Student: The target is an HMA (heavy-metal-associated) domain-containing protein from Thermotogae, possibly just one domain of it.

Target sequence: MKKVIIIEGMTCDHCVMHVKKELEKLEGVKILSVEIGKAIIEGENLDDNLIKEAVDEAGYEVKEIKENDDEEHHMEHKHHQHEKHHHGHHNKKEGHSGNCCH

Starting antibody Fv: VH: QVQLQQSGGGLVQPGGSMKIFCAASGFKFSSYAFDWVRQSPEKGLEWVAEILGKANSHETYYAESVKGRFTITRDDSKSRMSLQMNSLRAEDTGIYYCSGEIRKEEYWGQGTTVTVSS VL: DIQLTQTPLSLPVSLGDQASISCRSSQSLLNKRGGIFIHWYLQKPGQSPKLLIYKGSKRASGVPDRFSGSGSGTDFTLKISSVEAEDLGVYFCSQTFQLPTFGGGTKLEIK

Here is the predicted structure of the unmutated complex.
């Protein structure tokens, strides 16, 4: 079961990191993607209240949680420049950034 | 009970290599992120590297001072994290700690001394 | 990198005194929701650091209520309302607003 989480209050790549760290603490979760304003996770019996708590602990607010079907529309819309010029998706905040909107 | 037990370390010459370890018990290791932090009289406490859990595909991050020379890895089946340190310099000398946040509590290993000296 | 400057470097006290330790950041540690990404540690001789206060003012499990954290923006303070012998050691502030960095430490010691 995939869940698409719409998140308010995220403004930069550091926000993405905070959300990644808190969401991975959920039991049985796989983090498919996290970008500004949106996270996509997968797992069995994911509790919406625990998802909201994790995002709140990261410092942000869940506006909506959608259960997605098997179609590939959850990655394509309204995302930011995360994928295009790309900050080296692993280790990127160490190698090419260093400044973030906080 | 959560425990982080460190091993490895010792004396190594500049330009040499060393690997240090952090073994965990008392919790589901694969679910948590872990860090290396080092301490020296000259620089104090200095974050070195981080590795995320299985849910984030073990994504890694490094301090600029060690990038390209150090590699953090983990073996979830052994509940163990490692730091491979190559091209060592005198300024890498210090006490190395592993740490992690498990169930909202922060745990640190006992420390491992690495001395880089001719 | 975000620099953290602690003052004083050494703080001699008598048991029962109030102690106050300052940490100043080179840039704000508040996110846009008002979250505070500064933390405080105590390192006793021969031990690894132990978390005392996280996210500005939250006490870690088992930390006595005589420890409190406060501040905003770039200026943060750790207070100990009545110093006990077990509180002696070196105190560090740390930030996780960006990649982690630590203050230089403040040694709390008996006069």
């Amino acid at each position: 079961m995939k869940k698409v989480i719409i998140i308010e209050g995220m403004t930069c790549d550091h926000c993405v990191m905070h959300v990644k760290k808190e969401l991975e603490k959920l039991e049985g979760v796989k983090i498919l993607s996290v970008e500004i304003g949106k996270a996509i996770i997968e797992g069995e019996n994911l509790d919406d209240n625990l998802i909201k708590e994790a995002v709140d602990e990261a410092g942000y607010e869940v506006k909506e949680i959608k259960e997605n079907d098997d179609e590939e529309h959850h990655m394509e819309h309204k995302h930011h420049q995360h994928e295009k010029h790309h900050h080296g998706h692993h280790n990127k905040k160490e190698g090419h950034s260093g400044n973030c909107c906080h | 009970q959560v425990q982080l037990q460190q091993s490895g370390g010792g004396l190594v010459q500049p330009g040499g290599s060393m690997k240090i370890f952090c073994a965990a018990s008392g919790f589901k290791f694969s679910s948590y992120a872990f860090d290396w932090v080092r301490q020296s009289p000259e620089k104090g406490l200095e974050w070195v590297a981080e590795i995320l859990g299985k849910a984030n595909s073990h994504e890694t991050y490094y301090a600029e001072s060690v990038k390209g020379r150090f590699t953090i890895t983990r073996d979830d089946s052994k509940s163990r994290m490692s730091l491979q340190m190559n091209s060592l310099r005198a300024e890498d000398t210090g006490i190395y700690y592993c740490s992690g946040e498990i169930r909202k509590e922060e745990y640190w290993g006992q420390g491992t001394t690495v001395t880089v000296s001719s | 990198d975000i620099q953290l400057t602690q003052t004083p470097l050494s703080l001699p006290v008598s048991l029962g005194d109030q102690a106050s330790i300052s940490c100043r950041s080179s840039q704000s540690l508040l996110n846009k929701r008002g979250g505070i990404f500064i933390h405080w540690y105590l390192q006793k001789p021969g031990q690894s650091p132990k978390l005392l206060i996280y996210k500005g003012s939250k006490r870690a499990s088992g930390v006595p209520d005589r420890f409190s954290g406060s501040g905003s923006g770039t200026d943060f303070t750790l207070k100990i309302s009545s110093v006990e012998a077990e509180d002696l050691g070196v105190y560090f502030c740390s930030q996780t607003f960006q990649l982690p960095t630590f203050g230089g430490g403040t040694k709390l010691e008996i006069k």

Where does it sit?

Tutor: Mainly on the helix bearing M17, K20, K21, E24 and K25, with the light chain reaching D56 to E61. Target residues have no prefix; the binder's carry H: or L:, numbered sequentially along each chain. All structures and outcomes here are computed, not measured. Each design is compared with the best so far, the incumbent.

Student: Is H:L52→M better, worse or a tie?

Tutor: Better, by prediction, so it becomes the incumbent. In CDR-H2, leucine packs only on K21, while methionine also reaches M17 and K20. Its longer, flexible chain probably suits the hydrocarbon stems of those lysines.

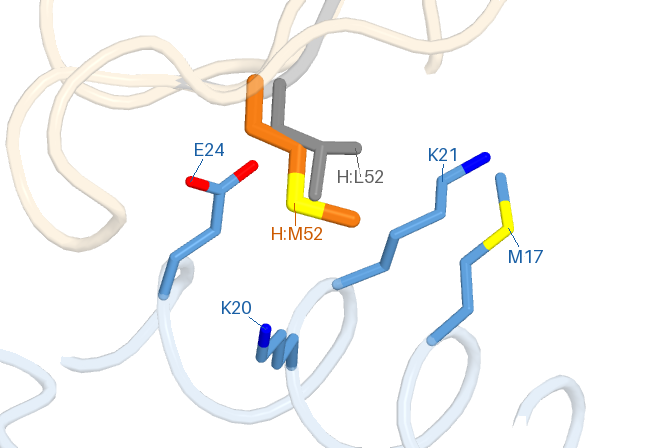
H:L52→M beside M17, K20, K21 and E24, with the old side chain gray, the new one orange and target residues blue. These views use one predicted model apiece and draw its polar contacts as dashes; the text counts only contacts that most of the models share.

Student: Do H:E101→H, L:K55→W and L:Q98→Y gain or lose affinity?

Tutor: They lose much predicted affinity. Salt bridges from H:101 to K25 and L:55 to E57 give way to hydrogen bonds and packing respectively, and CDR-H2 slips off V29 and I31. L:Y98 only grazes H14. The lost charge pairs may matter, but the mutations aren't separated.

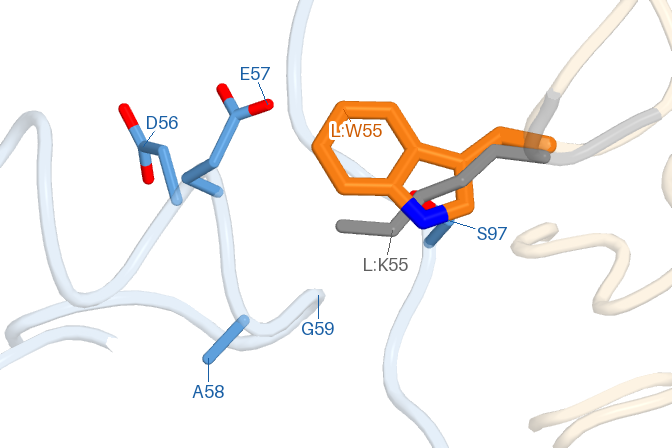
L:K55→W near D56, E57 and A58, with the old binder laid onto the new pose.

Student: Should H:N56→H, L:N31→F and L:F97→Q enhance or reduce affinity?

Tutor: They are expected to reduce it sharply, and no reliable pose emerges. In the incumbent, H:N56 hydrogen-bonds to E24 and the K20 backbone, L:N31 bonds to the G59 backbone, and L:F97 rests on C100 and C101. Any of those could be missed.

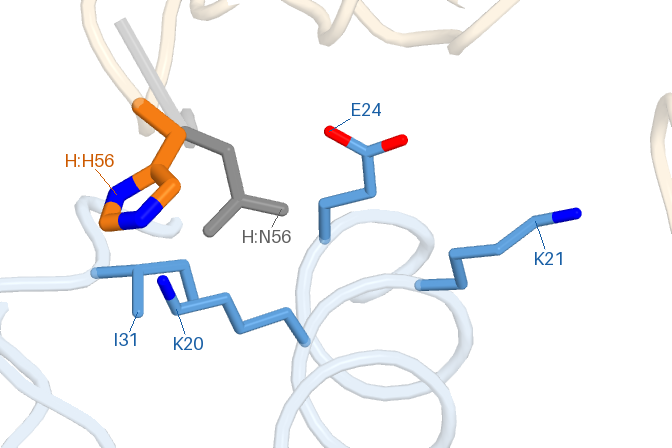
H:N56→H near K20, E24 and I31, with the variant laid onto the earlier pose.

Student: Are H:A33→S and L:G35→V an upgrade?

Tutor: Yes, a predicted upgrade, and both carry forward. Serine in CDR-H1 keeps the K21 packing and adds hydrogen bonding to E24, whose carboxylate suits a hydroxyl. Valine in CDR-L1 packs on G59, where glycine had no steady contact. Either or both could be responsible.

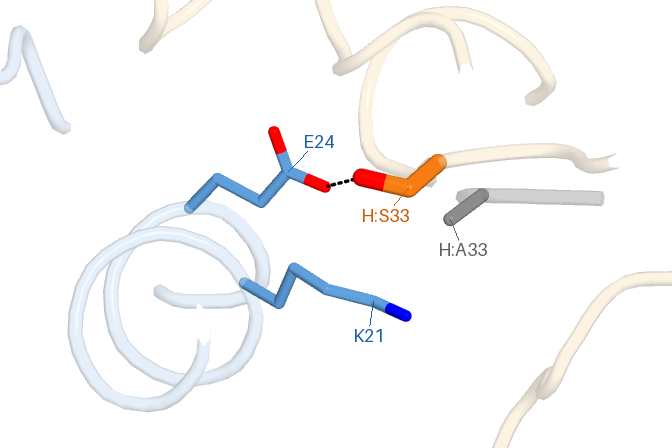
H:A33→S beside K21 and E24.

Student: How does affinity change with L:K32→A and L:F97→I?

Tutor: Predicted affinity holds steady, so the incumbent stays. The smaller side chains give up packing on T11 and on C101 and H102. New contacts from L:R33 to G59 and L:T96 to H102 may compensate.

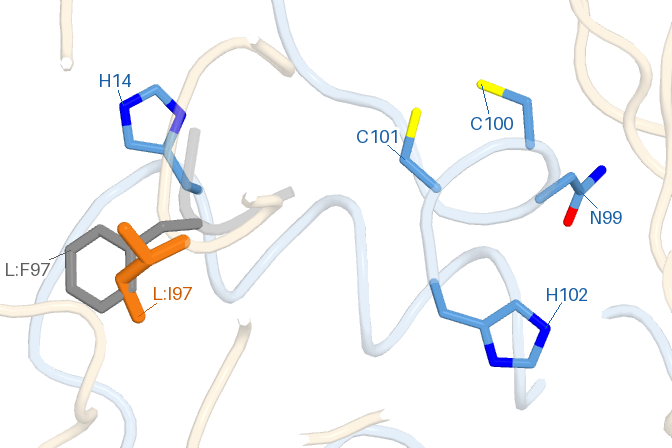
L:F97→I near H14, C101 and H102.

Student: My colleague thinks H:Y32→V with H:N56→E binds more poorly. True?

Tutor: The prediction agrees, by a wide margin. Valine loses tyrosine's packing on K25. Glutamate still lies against K20 and I31 but loses asparagine's hydrogen bonds, plausibly because it cannot donate to a backbone carbonyl or to E24.

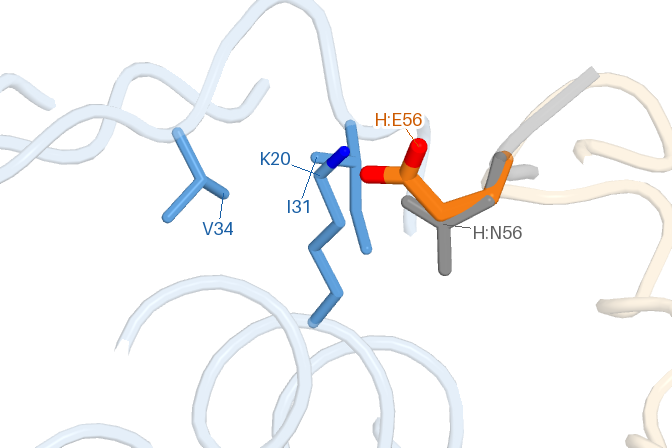
H:N56→E near K20 and I31, with the old binder laid onto the new pose.

Student: How would you tag H:S31→R?

Tutor: A predicted tie. Serine only brushes E24 and K25, whereas arginine bonds to the K25 backbone and packs on E27. The extra contacts bring no clear benefit.

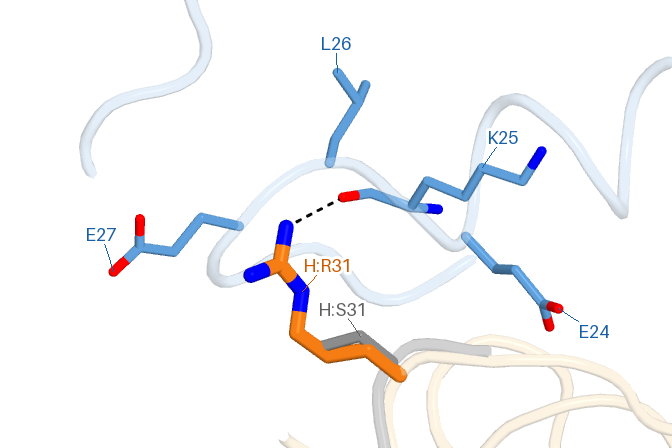
H:S31→R beside E24, K25 and E27.

Student: Does L:R33→T gain or lose affinity?

Tutor: Neither, in the model. Arginine's salt bridge to D56 and contacts with Y60 and E61 are exchanged for a hydrogen bond to the G59 backbone. That salt bridge appears dispensable.

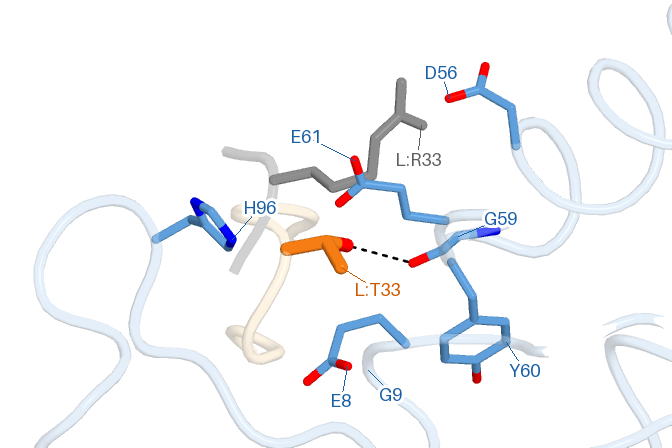
L:R33→T near D56, G59, Y60 and E61.

Student: Are H:A55→G and H:E101→R enhancing or reducing?

Tutor: Expected to be neither. Glycine keeps the backbone bond to I31 but loses packing on E24 and V29. In CDR-H3, glutamate pairs with K25 while close to E22 and E57; arginine pairs with E57 while close to K25. Either charge seems to meet both attraction and repulsion.

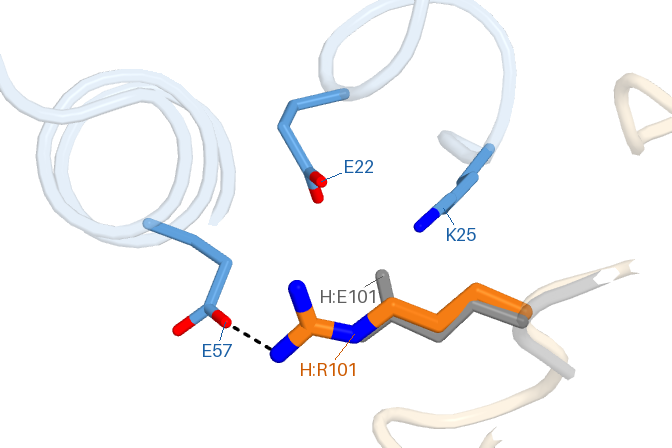
H:E101→R among E22, K25 and E57.

Student: Would H:E101→L with L:Q98→H be an upgrade?

Tutor: No, a predicted sideways move. Leucine packs on H102, shedding both the K25 bridge and the acidic repulsion, which may cancel. In CDR-L3, histidine retains a hydrogen bond to H14.

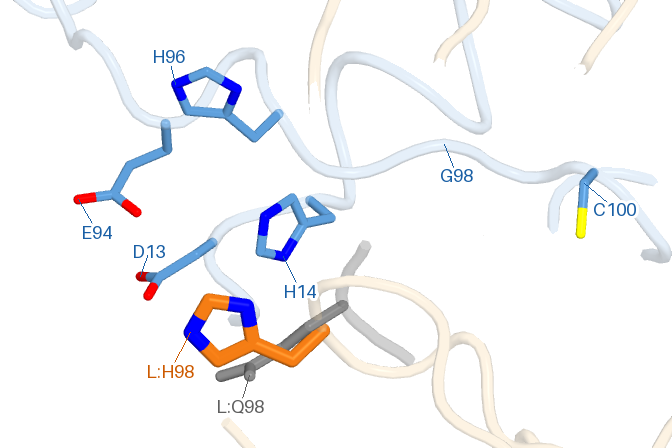
L:Q98→H near D13 and H14.

Student: What happens with H:M52→Q, H:K54→Q and L:L30→N?

Tutor: Predicted affinity falls. Polar glutamine at H:52 only skims the M17, K20 and K21 surface that methionine covers, and L:Q98 loses its bond to H14. The other mutated positions have no steady contact before or after, so H:52 is the likeliest cause.

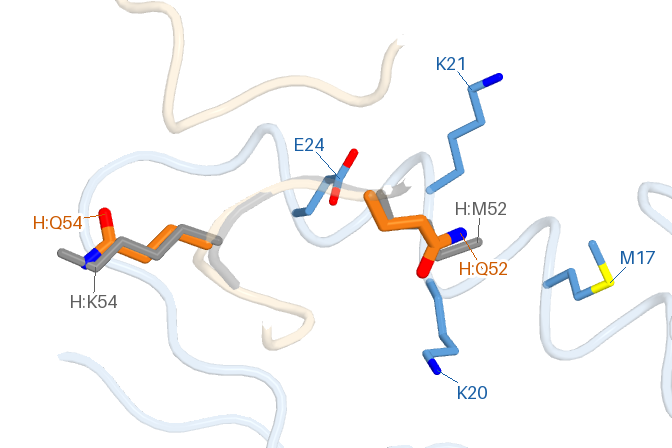
H:M52→Q and H:K54→Q, with M17, K20, K21 and E24.

Student: Is my colleague right that H:G53→R, H:S57→N and L:L30→Y weaken binding?

Tutor: Yes, it is predicted to be far weaker, with no dependable pose. In the incumbent, H:S57 and L:L30 hardly engage, but the H:G53 backbone bonds to E24. Arginine might not fit so close to the helix.

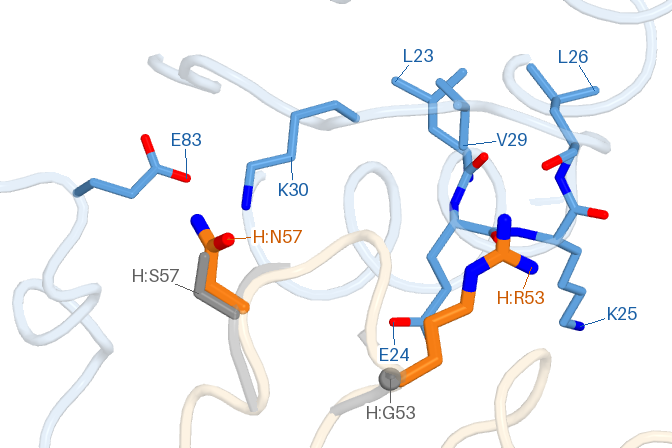
H:G53→R and H:S57→N near E24, K25 and K30, with the variant laid onto the earlier pose.

Student: Better, worse or tie for L:L30→F?

Tutor: A computed tie. Leucine has no steady contact and phenylalanine just grazes H102, so the ring has little to pack against.

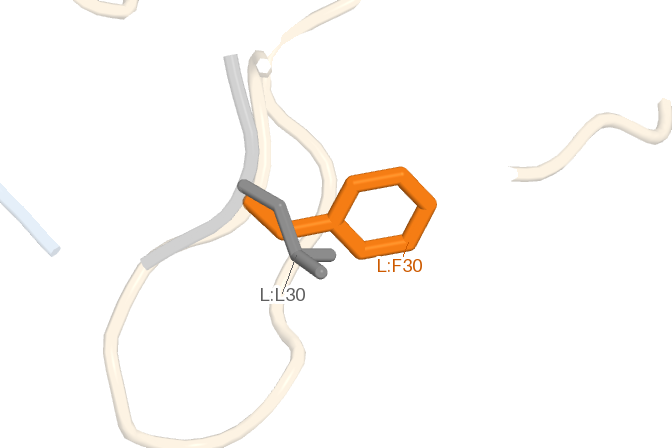
L:L30→F, with no target residue close enough to draw.

Student: Does H:S31→D gain or lose affinity?

Tutor: Predicted affinity is conserved. Aspartate, like serine, scarcely meets E24, although neighbouring H:Y32 comes off K25. Since arginine also ties, H:31 seems indifferent to charge.

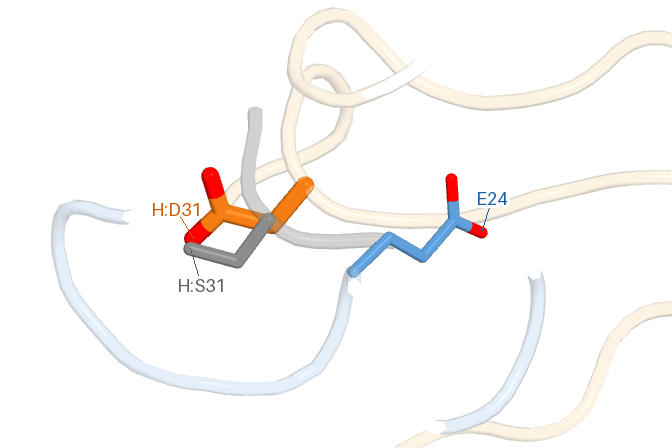
H:S31→D near E24.

Student: Is L:L99→I enhancing or reducing?

Tutor: Expected to be neither. Leucine's packing on H14 fades to a light touch with isoleucine, apparently too small a change to matter.

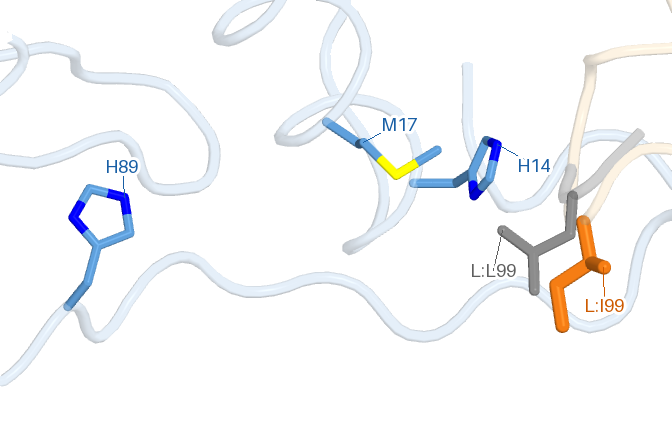
L:L99→I near H14 and M17.

Student: Are H:M52→K, H:N56→E and L:R33→N an upgrade?

Tutor: No, a steep predicted downgrade without a trustworthy pose. Lysine would bring positive charge to methionine's place beside K20 and K21, and glutamate removes the H:56 hydrogen-bond donor. Those seem likelier causes than losing L:R33's bridge to D56, which threonine did without.

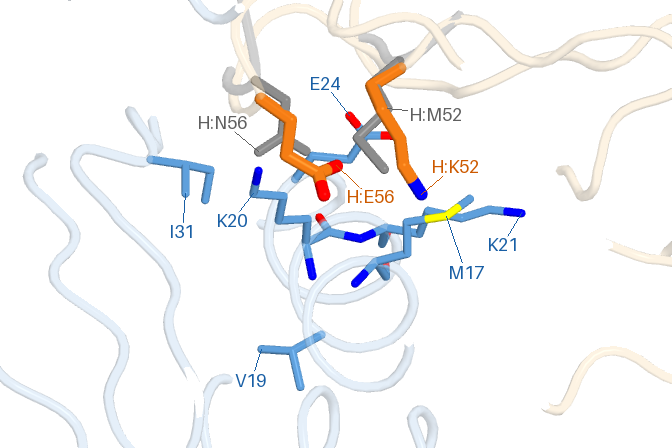
H:M52→K and H:N56→E near K20, K21 and E24, with the variant laid onto the earlier pose.

Student: Describe the change with H:E101→D, L:R33→M and L:L99→F.

Tutor: Predicted affinity rises, making a new incumbent. The shorter aspartate keeps the K25 bridge and is clear of E57, though still near E22. Methionine gives up the D56 bridge and Y60 hydrogen bond but packs across E8, G9, Y60 and E61. Phenylalanine extends the H14 packing to M17. Backbone bonds to I31 and H14 are lost, yet broader packing and less repulsion may outweigh them. No single mutation can be credited.

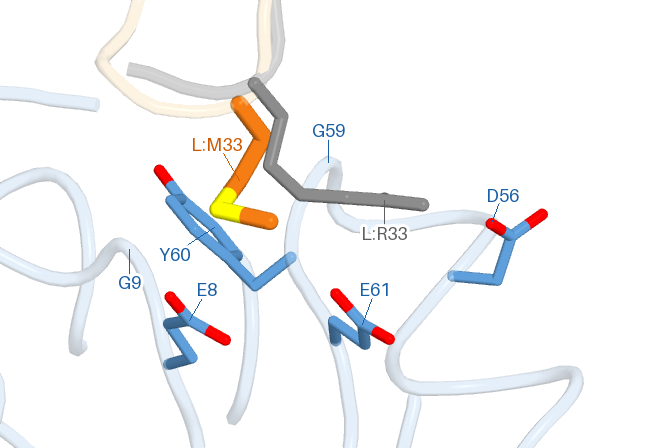
L:R33→M among E8, G9, D56, Y60 and E61.

Student: Which design is best overall?

Tutor: That one, predicted to be far better than the start, with a confidently modelled interface. It carries H:A33→S, H:L52→M, H:E101→D, L:R33→M, L:G35→V and L:L99→F.

Final sequence: VH: QVQLQQSGGGLVQPGGSMKIFCAASGFKFSSYSFDWVRQSPEKGLEWVAEIMGKANSHETYYAESVKGRFTITRDDSKSRMSLQMNSLRAEDTGIYYCSGDIRKEEYWGQGTTVTVSS VL: DIQLTQTPLSLPVSLGDQASISCRSSQSLLNKMGVIFIHWYLQKPGQSPKLLIYKGSKRASGVPDRFSGSGSGTDFTLKISSVEAEDLGVYFCSQTFQFPTFGGGTKLEIK

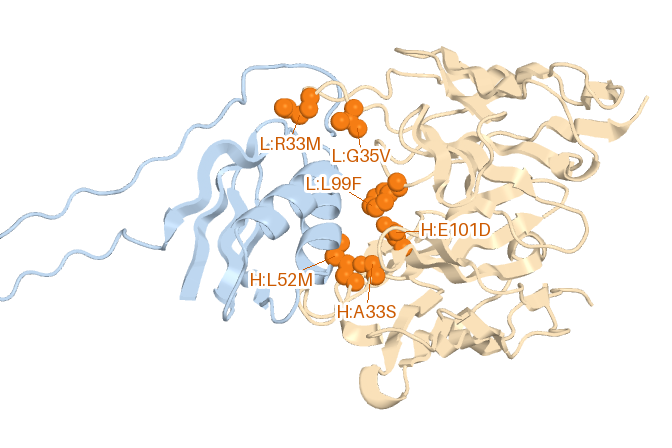
The final complex, target pale blue and binder pale orange, with side chains that differ from the start as orange spheres.

Student: So what does this target want?

Tutor: The predictions favor flexible nonpolar packing at H:52 over M17, K20 and K21, the one gain traced to a single mutation. Around E24 they favor small or hydrogen-bonding residues: H:S33, H:G53 and H:N56. The best design also pairs H:E50 with K21, H:E59 with K20, H:D101 with K25 and L:K55 with E57, and packs hydrophobic side chains at L:33, L:35 and L:99.

They argue against polar or charged residues at H:52, bulk at H:53 and replacing H:N56, though each appears only alongside other mutations. Changes at the fringe, H:31 and L:30, offer little.